Reading a minibinder interface on a HepT toxin

A glutamate surrounded by arginines marks this helical site on the HepT family RNase toxin of a Tessaracoccus type VII toxin-antitoxin system. Nearby, leucines, alanines and a valine offer a nonpolar surface. The binder is a 74-residue miniprotein. All structures here are models, so every effect on binding is a prediction drawn from them.

Target sequence: MVPKQFSDVVVLERLRLIERQLRTLADIEANPDRGVIEQLAVERILTQLVDLAVGINLHIVGSLGNVAPTDAAESFREAAAQGLIPRAVAEALIPSVGMRNVLIHEYVRVDEQRVNKAVPLALEQFERYVQSVARWLAAHAG

Starting binder: MDLVEFLEELYEEAEEAEEYDDELRDNILDKMRDFGVSEERIKKFEYALIASLRPENFLKNFRKQIDFVKEEEQ

Structure prediction before any mutation:
């Protein structure tokens, strides 16, 4: 049985979604005084960025025939091990998994300052993530 | 106009862009299609330009891809 190939169309569509979310996040960051609506949008975008990236990690890692990662943080480690992204990018994004979990499961404990400090990191590292995955696609899909 | 001259003209237009977003990228790719650039090459430009949030990254990645085309023109 030939292993199932990944879908470059599915991956590219998810990369485009990450791109749009990063542009929205950058627009919000460029405006230093945020209201409640903008703060909720930031929190939603941060969770979406993590979920989209994890989805890409699982899709590609599974297509390569490896054992599926057991959690979101492990998905980034395995993505780096397979050469999808640099190890430095994976290490930088793993803390965003913890942030995502707080935003989803412990909303009343959300610290607005910690969220706001995560925005510059997300802009930088998810851009690197997208570019690395796009380069990987160029080398492996064709 | 040859392919390299065409791409350099697009690069000059990109240097003057107000926003570096998916609309700019897609407009560039559409112009390449109208000129007759192969879909294989266009896809490589798309991969190079995706998620370039800053003008310097967009232009750097665009320049890199143009340089690959220059090498292939041999």
């Amino acid at each position: 049985m030939v292993p199932k190939q990944f879908s470059d169309v599915v991956v590219l569509e998810r990369l485009r979604l990450i791109e749009r979310q990063l542009r929205t996040l950058a627009d919000i960051e460029a405006n230093p005084d945020r209201g409640v609506i903008e703060q909720l949008a930031v929190e939603r975008i941060l969770t979406q960025l993590v979920d989209l990236a994890v989805g890409i990690n699982l899709h590609i890692v599974g297509s390569l025939g490896n054992v599926a990662p057991t959690d979101a943080a492990e998905s980034f480690r395995e993505a780096a091990a397979q050469g999808l992204i640099p190890r430095a990018v994976a290490e930088a994004l793993i803390p965003s998994v913890g942030m995502r979990n707080v935003l989803i499961h412990e909303y009343v404990r959300v610290d607005e300052q910690r969220v706001n400090k995560a925005v510059p990191l997300a802009l930088e590292q998810f851009e690197r993530y997208v570019q690395s995955v796009a380069r990987w696609l160029a080398a492996h899909a064709g | 106009m040859d392919l390299v001259e065409f791409l350099e003209e697009l690069y000059e237009e990109a240097e003057e862009a107000e926003e570096y977003d998916d609309e700019l990228r897609d407009n560039i790719l559409d112009k390449m299609r109208d000129f007759g650039v192969s879909e294989e090459r266009i896809k490589k430009f798309e991969y190079a330009l995706i998620a370039s949030l800053r003008p310097e990254n967009f232009l750097k990645n665009f320049r890199k891809q143009i340089d690959f085309v220059k090498e292939e023109e041999q």

That glutamate is target Glu19, and its neighbors are Arg16, Arg20 and Arg23. The binder's helix 2 faces this charged patch. Its helix 3 lies against target Leu12, Ala134, Leu137 and Ala138, and the following loop runs past target Leu15, Leu22, Glu127 and Val130. Each candidate makes substitutions in the baseline, the best design so far, and is compared with it.

The first candidate, p.Asp21Gln in helix 2, is predicted to destabilize the complex. Binder Asp21 rests against target Arg23, whereas the glutamine variant cannot be placed reliably. Losing a negative charge beside an arginine could matter, but so could the longer side chain. Asp21 stays.

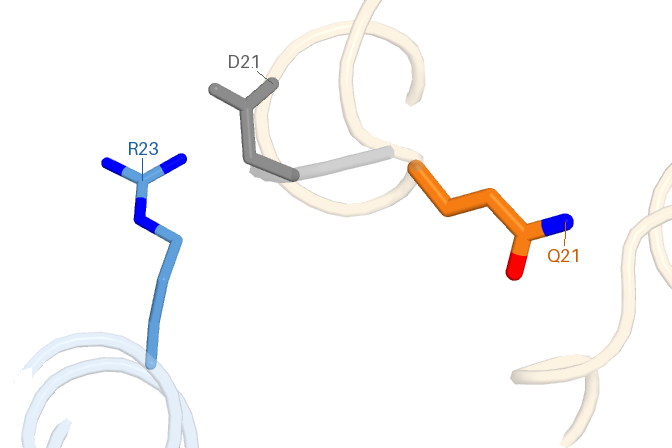
The p.Asp21Gln substitution near target Arg23, with the old side chain gray, the new one orange and target residues blue. Throughout, dashed lines are the polar contacts of just the one model drawn; a bond that most other predictions lack is treated as absent in the text.

With p.Asp21Glu, predicted binding is also weaker. Glutamate keeps the charge that aspartate presents to target Arg23 and adds a methylene group, yet the binder's placement is again uncertain. Preserving charge is not enough in this background, and the baseline is unchanged.

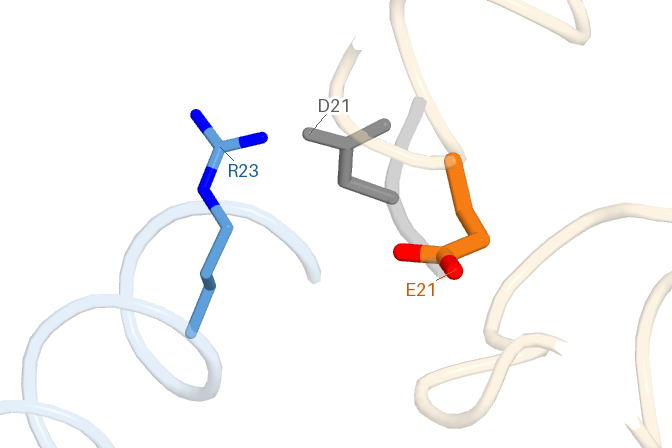
The p.Asp21Glu substitution near target Arg23.

In the loop after helix 3, p.Ile50Pro is predicted to destabilize the complex. Binder Ile50 nestles against target Leu15, Arg16 and Val130, while the proline variant has no dependable model. Proline has less nonpolar reach and restricts the backbone, either of which might disturb this loop. Ile50 is retained.

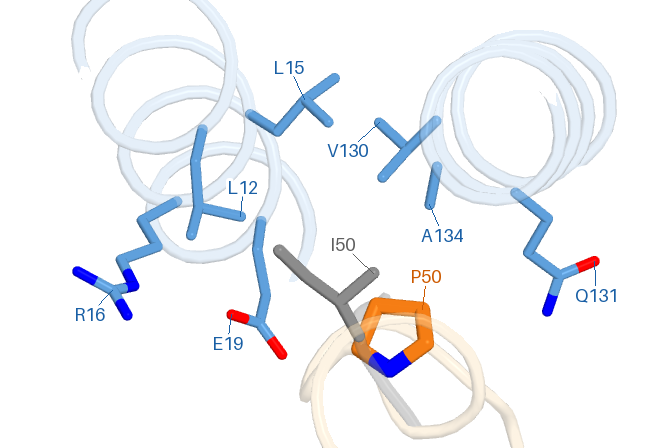
The p.Ile50Pro variant laid onto the earlier pose, with target Leu15, Arg16 and Val130.

Next door, p.Ala51Gly is predicted to stabilize the complex. Binder Ala51 touches target Val130 and makes a backbone hydrogen bond to target Glu19. Glycine gives up the Val130 contact, keeps that bond and adds another to target Gln131. Removing the methyl group probably lets the backbone settle closer to its polar partners. Elsewhere, binder Glu46 gains contact with target Leu12, while binder Tyr47 leaves target Ala134 and binder Asn57 loses its hydrogen bond to target Glu127. Gly51 enters the baseline.

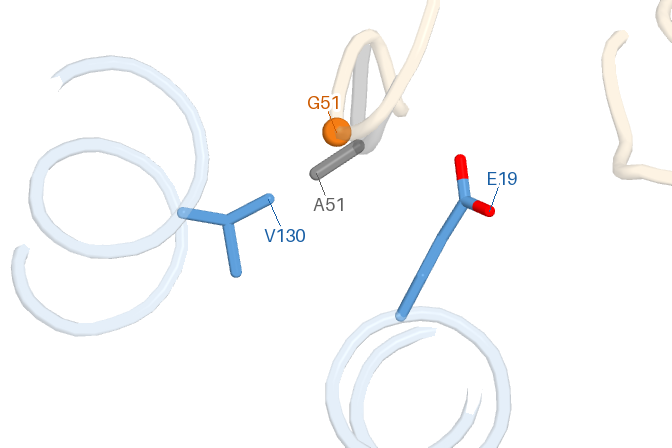
The p.Ala51Gly substitution with target Glu19 and Val130.

The loop pair p.Ile50Val/p.Ser52Thr leaves predicted binding about the same. The shorter valine meets target Leu12 in place of Leu15, Arg16 and Val130. Threonine, like serine, only grazes target Glu19, Arg23, Glu127 and Gln131, and binder Asn57 recovers its bond to target Glu127. These conservative changes may each be harmless or may offset one another. Neither is kept.

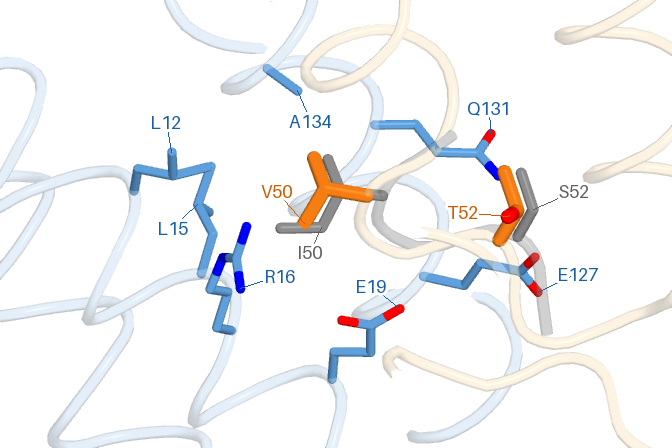
The p.Ile50Val/p.Ser52Thr pair with target Leu12, Leu15, Arg16, Glu19, Glu127 and Gln131.

In helix 3, p.Tyr47Leu gives stronger predicted binding. The tyrosine lies against target Leu12, Leu137 and Ala138, and leucine trades Leu12 for Ala134. Alanines on a helix leave a shallow nonpolar surface, which a compact, branched side chain plausibly fits better than a flat ring. Leu47 is carried forward.

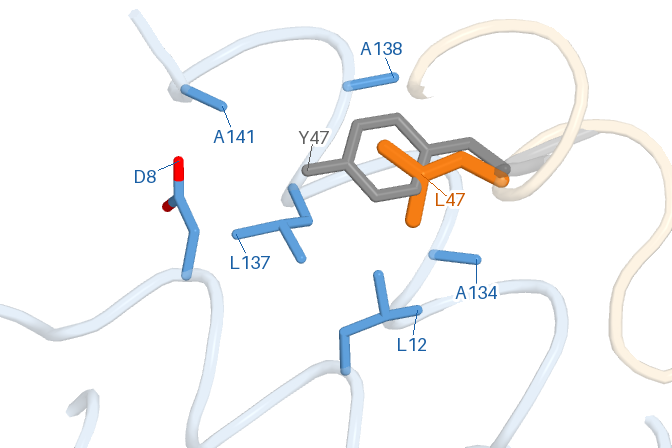
The p.Tyr47Leu substitution with target Leu12, Ala134, Leu137 and Ala138.

At the same position, p.Leu47Trp is predicted to destabilize the complex greatly. Tryptophan keeps leucine's contacts with target Ala134, Leu137 and Ala138 and also reaches Ala141, so the contacts alone do not explain the loss. The large ring may touch more surface while fitting it less closely. Leucine remains.

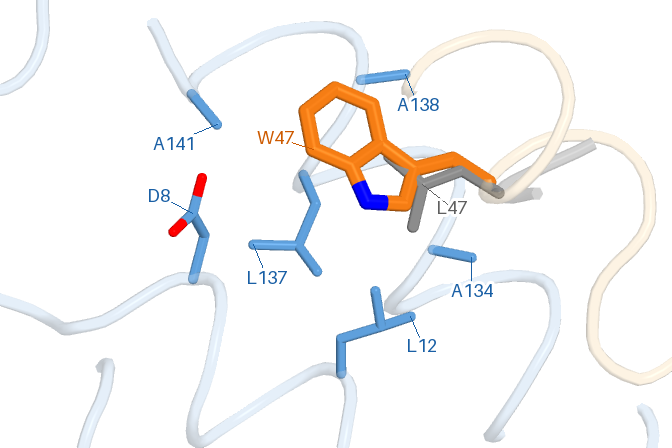
The p.Leu47Trp substitution with target Ala134, Leu137, Ala138 and Ala141.

For p.Leu47Pro, predicted binding is much weaker. Where leucine covers target Ala134, Leu137 and Ala138, proline yields no trustworthy arrangement of the chains. It lacks the amide hydrogen used in helical hydrogen bonding, so it may distort helix 3 as well as shrink the packing surface. The baseline stands.

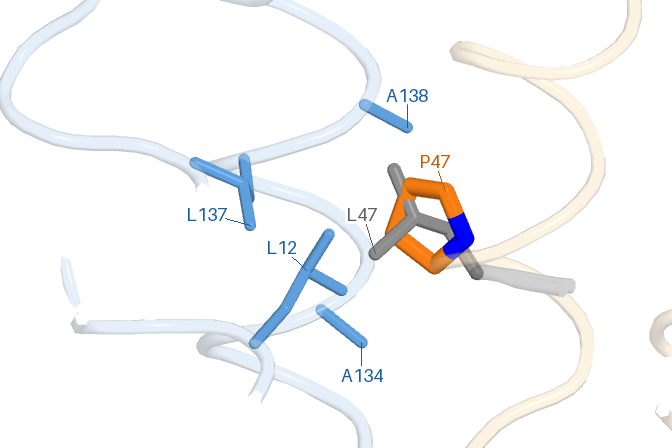
The p.Leu47Pro substitution with target Leu12, Ala134, Leu137 and Ala138.

Farther along the loop, p.Leu53Asp is predicted to destabilize the complex severely. Binder Leu53 sits against target Leu22 and Glu127. Aspartate loses that packing and puts a negative charge beside Glu127, a likely source of repulsion. The disturbance spreads: binder Tyr20 and Gly51 lose backbone bonds to target Arg23 and Gln131, respectively, and binder Asp22 switches its salt bridge from target Arg20 to Arg23, approaching target Glu19. Leu53 stays.

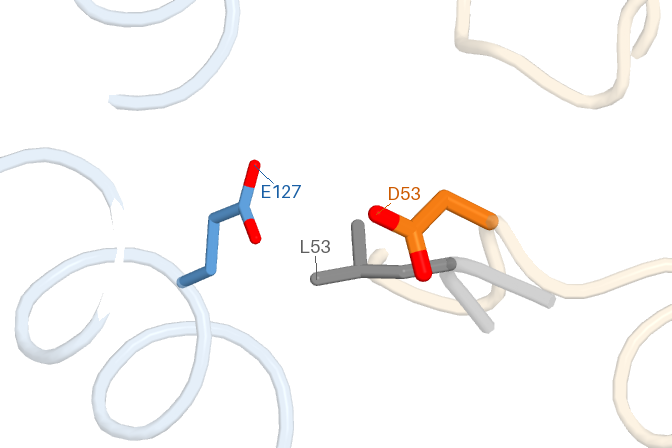
The p.Leu53Asp substitution beside target Glu127, with the old binder laid onto the new pose.

Predicted binding with p.Leu53Tyr is far weaker too. Tyrosine loses leucine's contact with target Leu22 and only brushes target Glu127. Since it carries no charge, repulsion cannot be the whole story at this position, and leucine's shape appears to matter. Tyrosine is set aside.

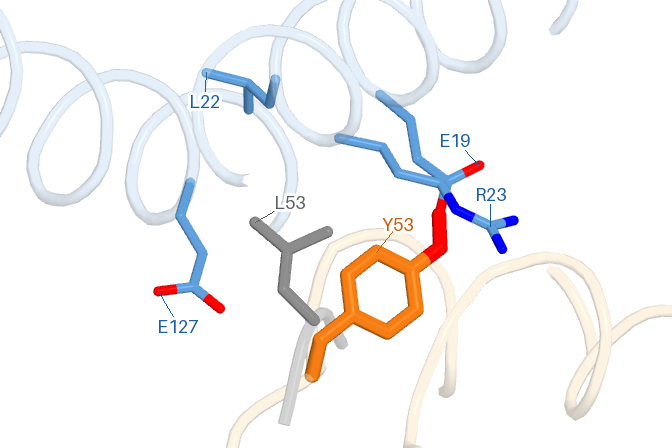
The p.Leu53Tyr substitution with target Glu19, Leu22, Arg23 and Glu127.

Back in helix 2, p.Asp21Glu/p.Asp22Glu is predicted to stabilize the complex. Binder residue 21 goes from simple contact with target Arg23 to a salt bridge. Residue 22 moves its salt bridge from target Arg20 to Arg23 and lies against Arg23 and Glu19, despite sharing the latter's charge. Binder Tyr20 exchanges its backbone bond to target Arg23 for packing there and a hydrogen bond to target Asp27, and binder Lys44 bonds to the backbone of target Ala138.

The longer acids seem to gather around Arg23 together. Glu21 alone was unfavorable in an earlier background and Glu22 has not been introduced alone, so the credit belongs to the pair. Both join the baseline.

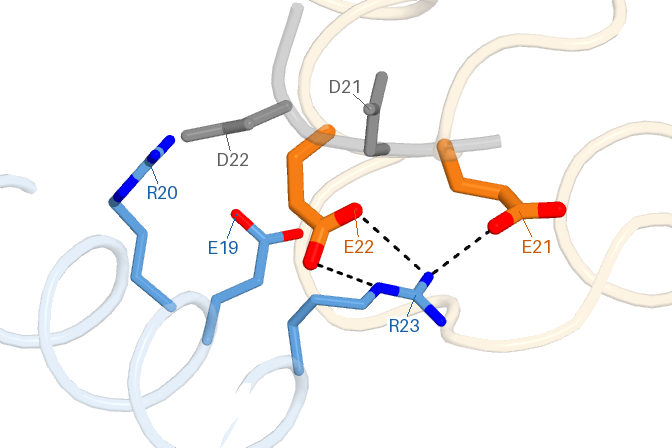
The p.Asp21Glu/p.Asp22Glu pair with target Glu19, Arg20 and Arg23.

Returning to helix 3, p.Leu47Phe makes predicted binding much weaker. Phenylalanine keeps target Leu137 and Ala138 but swaps Ala134 for Leu12, echoing the earlier tyrosine, and binder Lys44 loses its bond to target Ala138. Phenylalanine has no hydroxyl, so ring shape or bulk is the likelier shared problem among the aromatics here. Leu47 is kept.

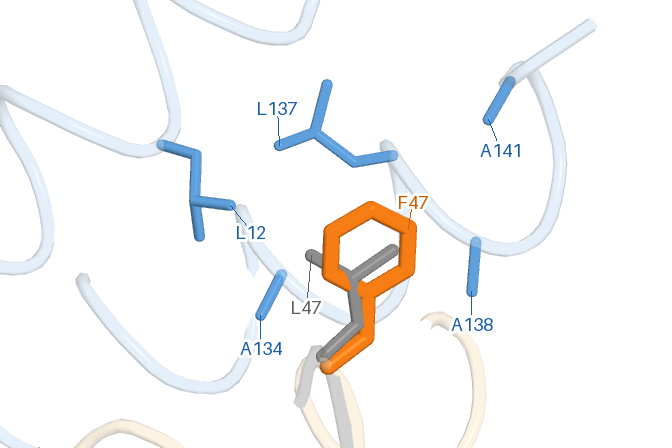
The p.Leu47Phe substitution with target Leu12, Ala134, Leu137, Ala138 and Ala141.

Spanning helix 2 and the loop, p.Arg25Glu/p.Leu53Ala is predicted to destabilize the complex sharply. In the baseline, binder Arg25 forms a salt bridge with target Glu19 while lying near target Arg16, and binder Leu53 contacts target Leu22, Arg23 and Glu127. The variant has no reliable placement. Reversing the charge and trimming the leucine could each be costly, but their effects cannot be separated. Neither is adopted.

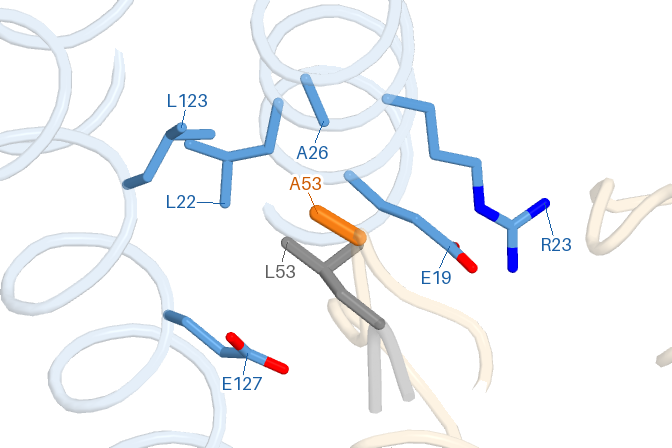
The p.Leu53Ala half of the pair, with target Glu19, Leu22, Arg23 and Glu127.

The loop pair p.Ile50Asp/p.Gly51Lys gives far weaker predicted binding. The model no longer settles on an arrangement, where previously binder Ile50 met target Leu15, Arg16 and Val130 and the Gly51 backbone bonded to target Glu19. Although aspartate and lysine might seem to complement Arg16 and Glu19, they probably cost nonpolar packing and crowd a close approach. Either could be responsible, and both are dropped.

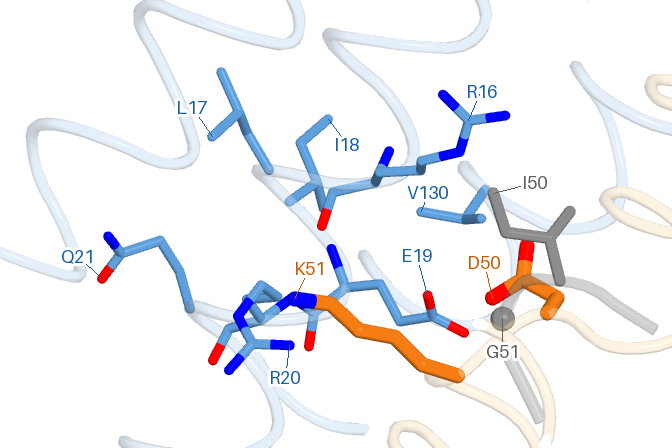
The p.Ile50Asp/p.Gly51Lys variant laid onto the earlier pose, with target Arg16, Glu19, Arg20 and Val130.

In helix 2, p.Glu22Asn is predicted to destabilize the complex. Glutamate's salt bridge to target Arg23 and its packing on Arg23 and Glu19 give way to a hydrogen bond with Arg23. Binder Glu21 loses its salt bridge too, and binder Tyr20 releases target Asp27. Some like-charge encounters disappear, but that apparently cannot repay the loss of a long acid that supports its neighbors. Glu22 remains.

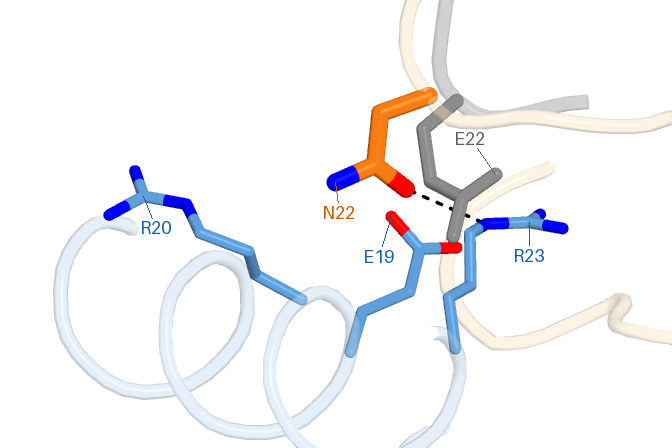
The p.Glu22Asn substitution with target Glu19, Arg20 and Arg23.

One helical turn along, p.Arg25Tyr leaves predicted binding much weaker. Tyrosine leans on target Arg16, relieving the like-charge encounter there but forfeiting arginine's salt bridge to target Glu19. Binder Glu22 gains bridges to target Arg16 and Arg20, while Glu21 loses its bridge and Tyr20 reverts to a backbone bond with target Arg23. The pairing with Glu19 may help hold helix 2 in register. Arg25 stays.

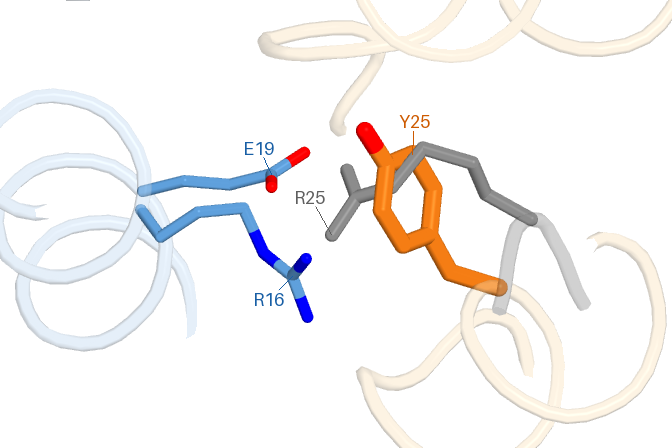
The p.Arg25Tyr substitution with target Arg16 and Glu19.

In the loop, p.Ser52His is predicted to stabilize the complex. Serine hardly engages the target, whereas histidine both rests against target Gln131 and hydrogen bonds to it. Its polar ring seems to supply reach that serine and threonine lack. Binder Leu53 gains contact with target Glu19, and binder Glu22 and Arg25 escape their like-charge encounters, although Lys44 loses its bond to target Ala138. His52 becomes part of the baseline.

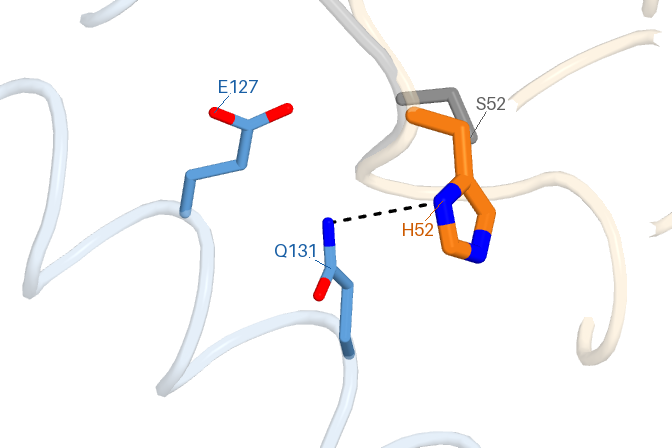
The p.Ser52His substitution with target Glu127 and Gln131.

Just before helix 2, p.Tyr20Phe gives weaker predicted binding. Tyrosine lies against target Arg23 and hydrogen bonds to target Asp27. Phenylalanine, lacking the hydroxyl, loses that bond and scarcely meets Arg23. Binder Glu21 and Glu22 both lose their salt bridges, though Leu53 gains packing on target Arg23 and Glu127. The hydroxyl probably anchors the ring and helps organize the group around Arg23. Tyr20 is retained.

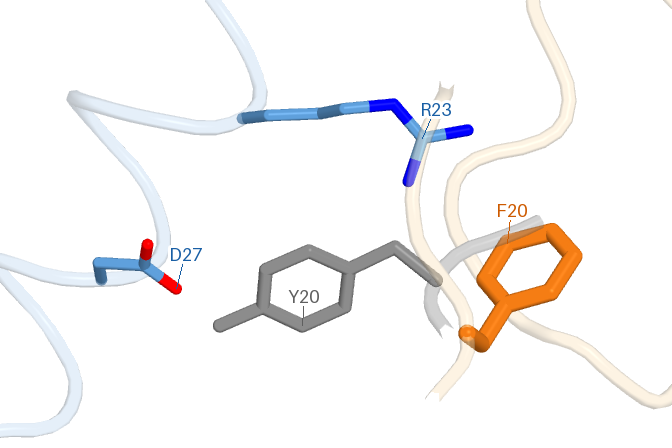
The p.Tyr20Phe substitution with target Arg23 and Asp27.

Combining helix 2 and the loop, p.Glu22Lys/p.Leu53Tyr is predicted to destabilize the complex greatly. Lysine still touches target Glu19 but loses the salt bridge to target Arg23. Tyrosine hydrogen bonds to Glu19 and contacts target Glu127, but gives up target Leu22 and leucine's backbone bonds to Arg23 and Glu127. Binder Tyr20 also lets go of target Arg23 and Asp27. The result agrees with the earlier tyrosine at 53, leaving lysine's share unknown. The baseline holds.

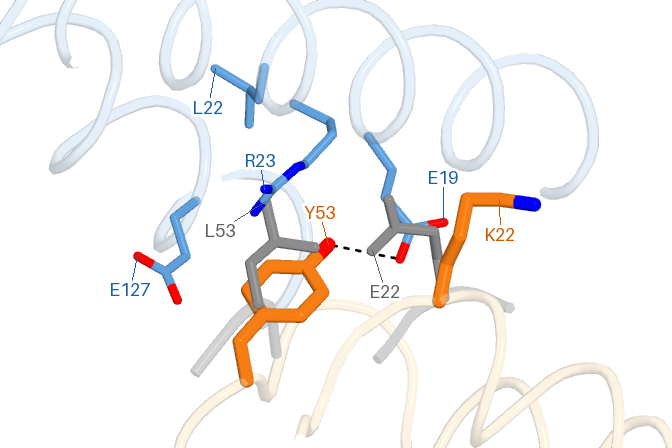
The p.Glu22Lys/p.Leu53Tyr pair with target Glu19, Leu22, Arg23 and Glu127.

The best design overall carries p.Asp21Glu/p.Asp22Glu/p.Tyr47Leu/p.Ala51Gly/p.Ser52His. Its predicted binding is far stronger than that of the starting binder, and its interface is modeled with confidence.

Final binder: MDLVEFLEELYEEAEEAEEYEEELRDNILDKMRDFGVSEERIKKFELALIGHLRPENFLKNFRKQIDFVKEEEQ

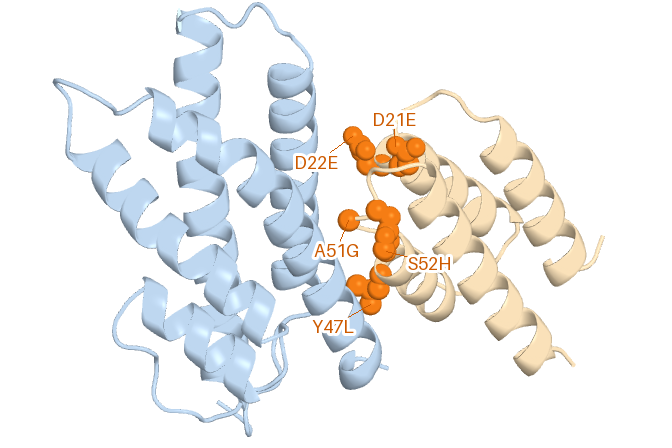
The whole final complex, with the target pale blue, the binder pale orange and the side chains that differ from the start as orange spheres.

On the target's charged patch, the predictions favor a cooperating group: glutamates at binder positions 21 and 22 paired with target Arg23, tyrosine at 20 bonded to target Asp27, and arginine at 25 paired with target Glu19. Binder Lys43, Glu46 and Arg54 form further salt bridges to target Asp8, Arg16 and Glu127, respectively, though no substitution tests them.

On the nonpolar surface, they favor medium-sized aliphatic side chains: leucine at binder position 47 for target Ala134, Leu137 and Ala138, isoleucine at 50 for target Leu15 and Val130, with valine apparently tolerated, and leucine at 53 for target Leu22. Within the loop, they favor glycine at 51, whose backbone reaches target Glu19 and Gln131, and histidine at 52 against Gln131.

The predictions argue against aromatics at binder position 47, tyrosine or aspartate at 53, proline at 47 or 50, and the charged pair at 50 and 51. They also discourage removing the hydroxyl at 20 or the charge at 22 or 25, even when the replacement offers a new contact of its own.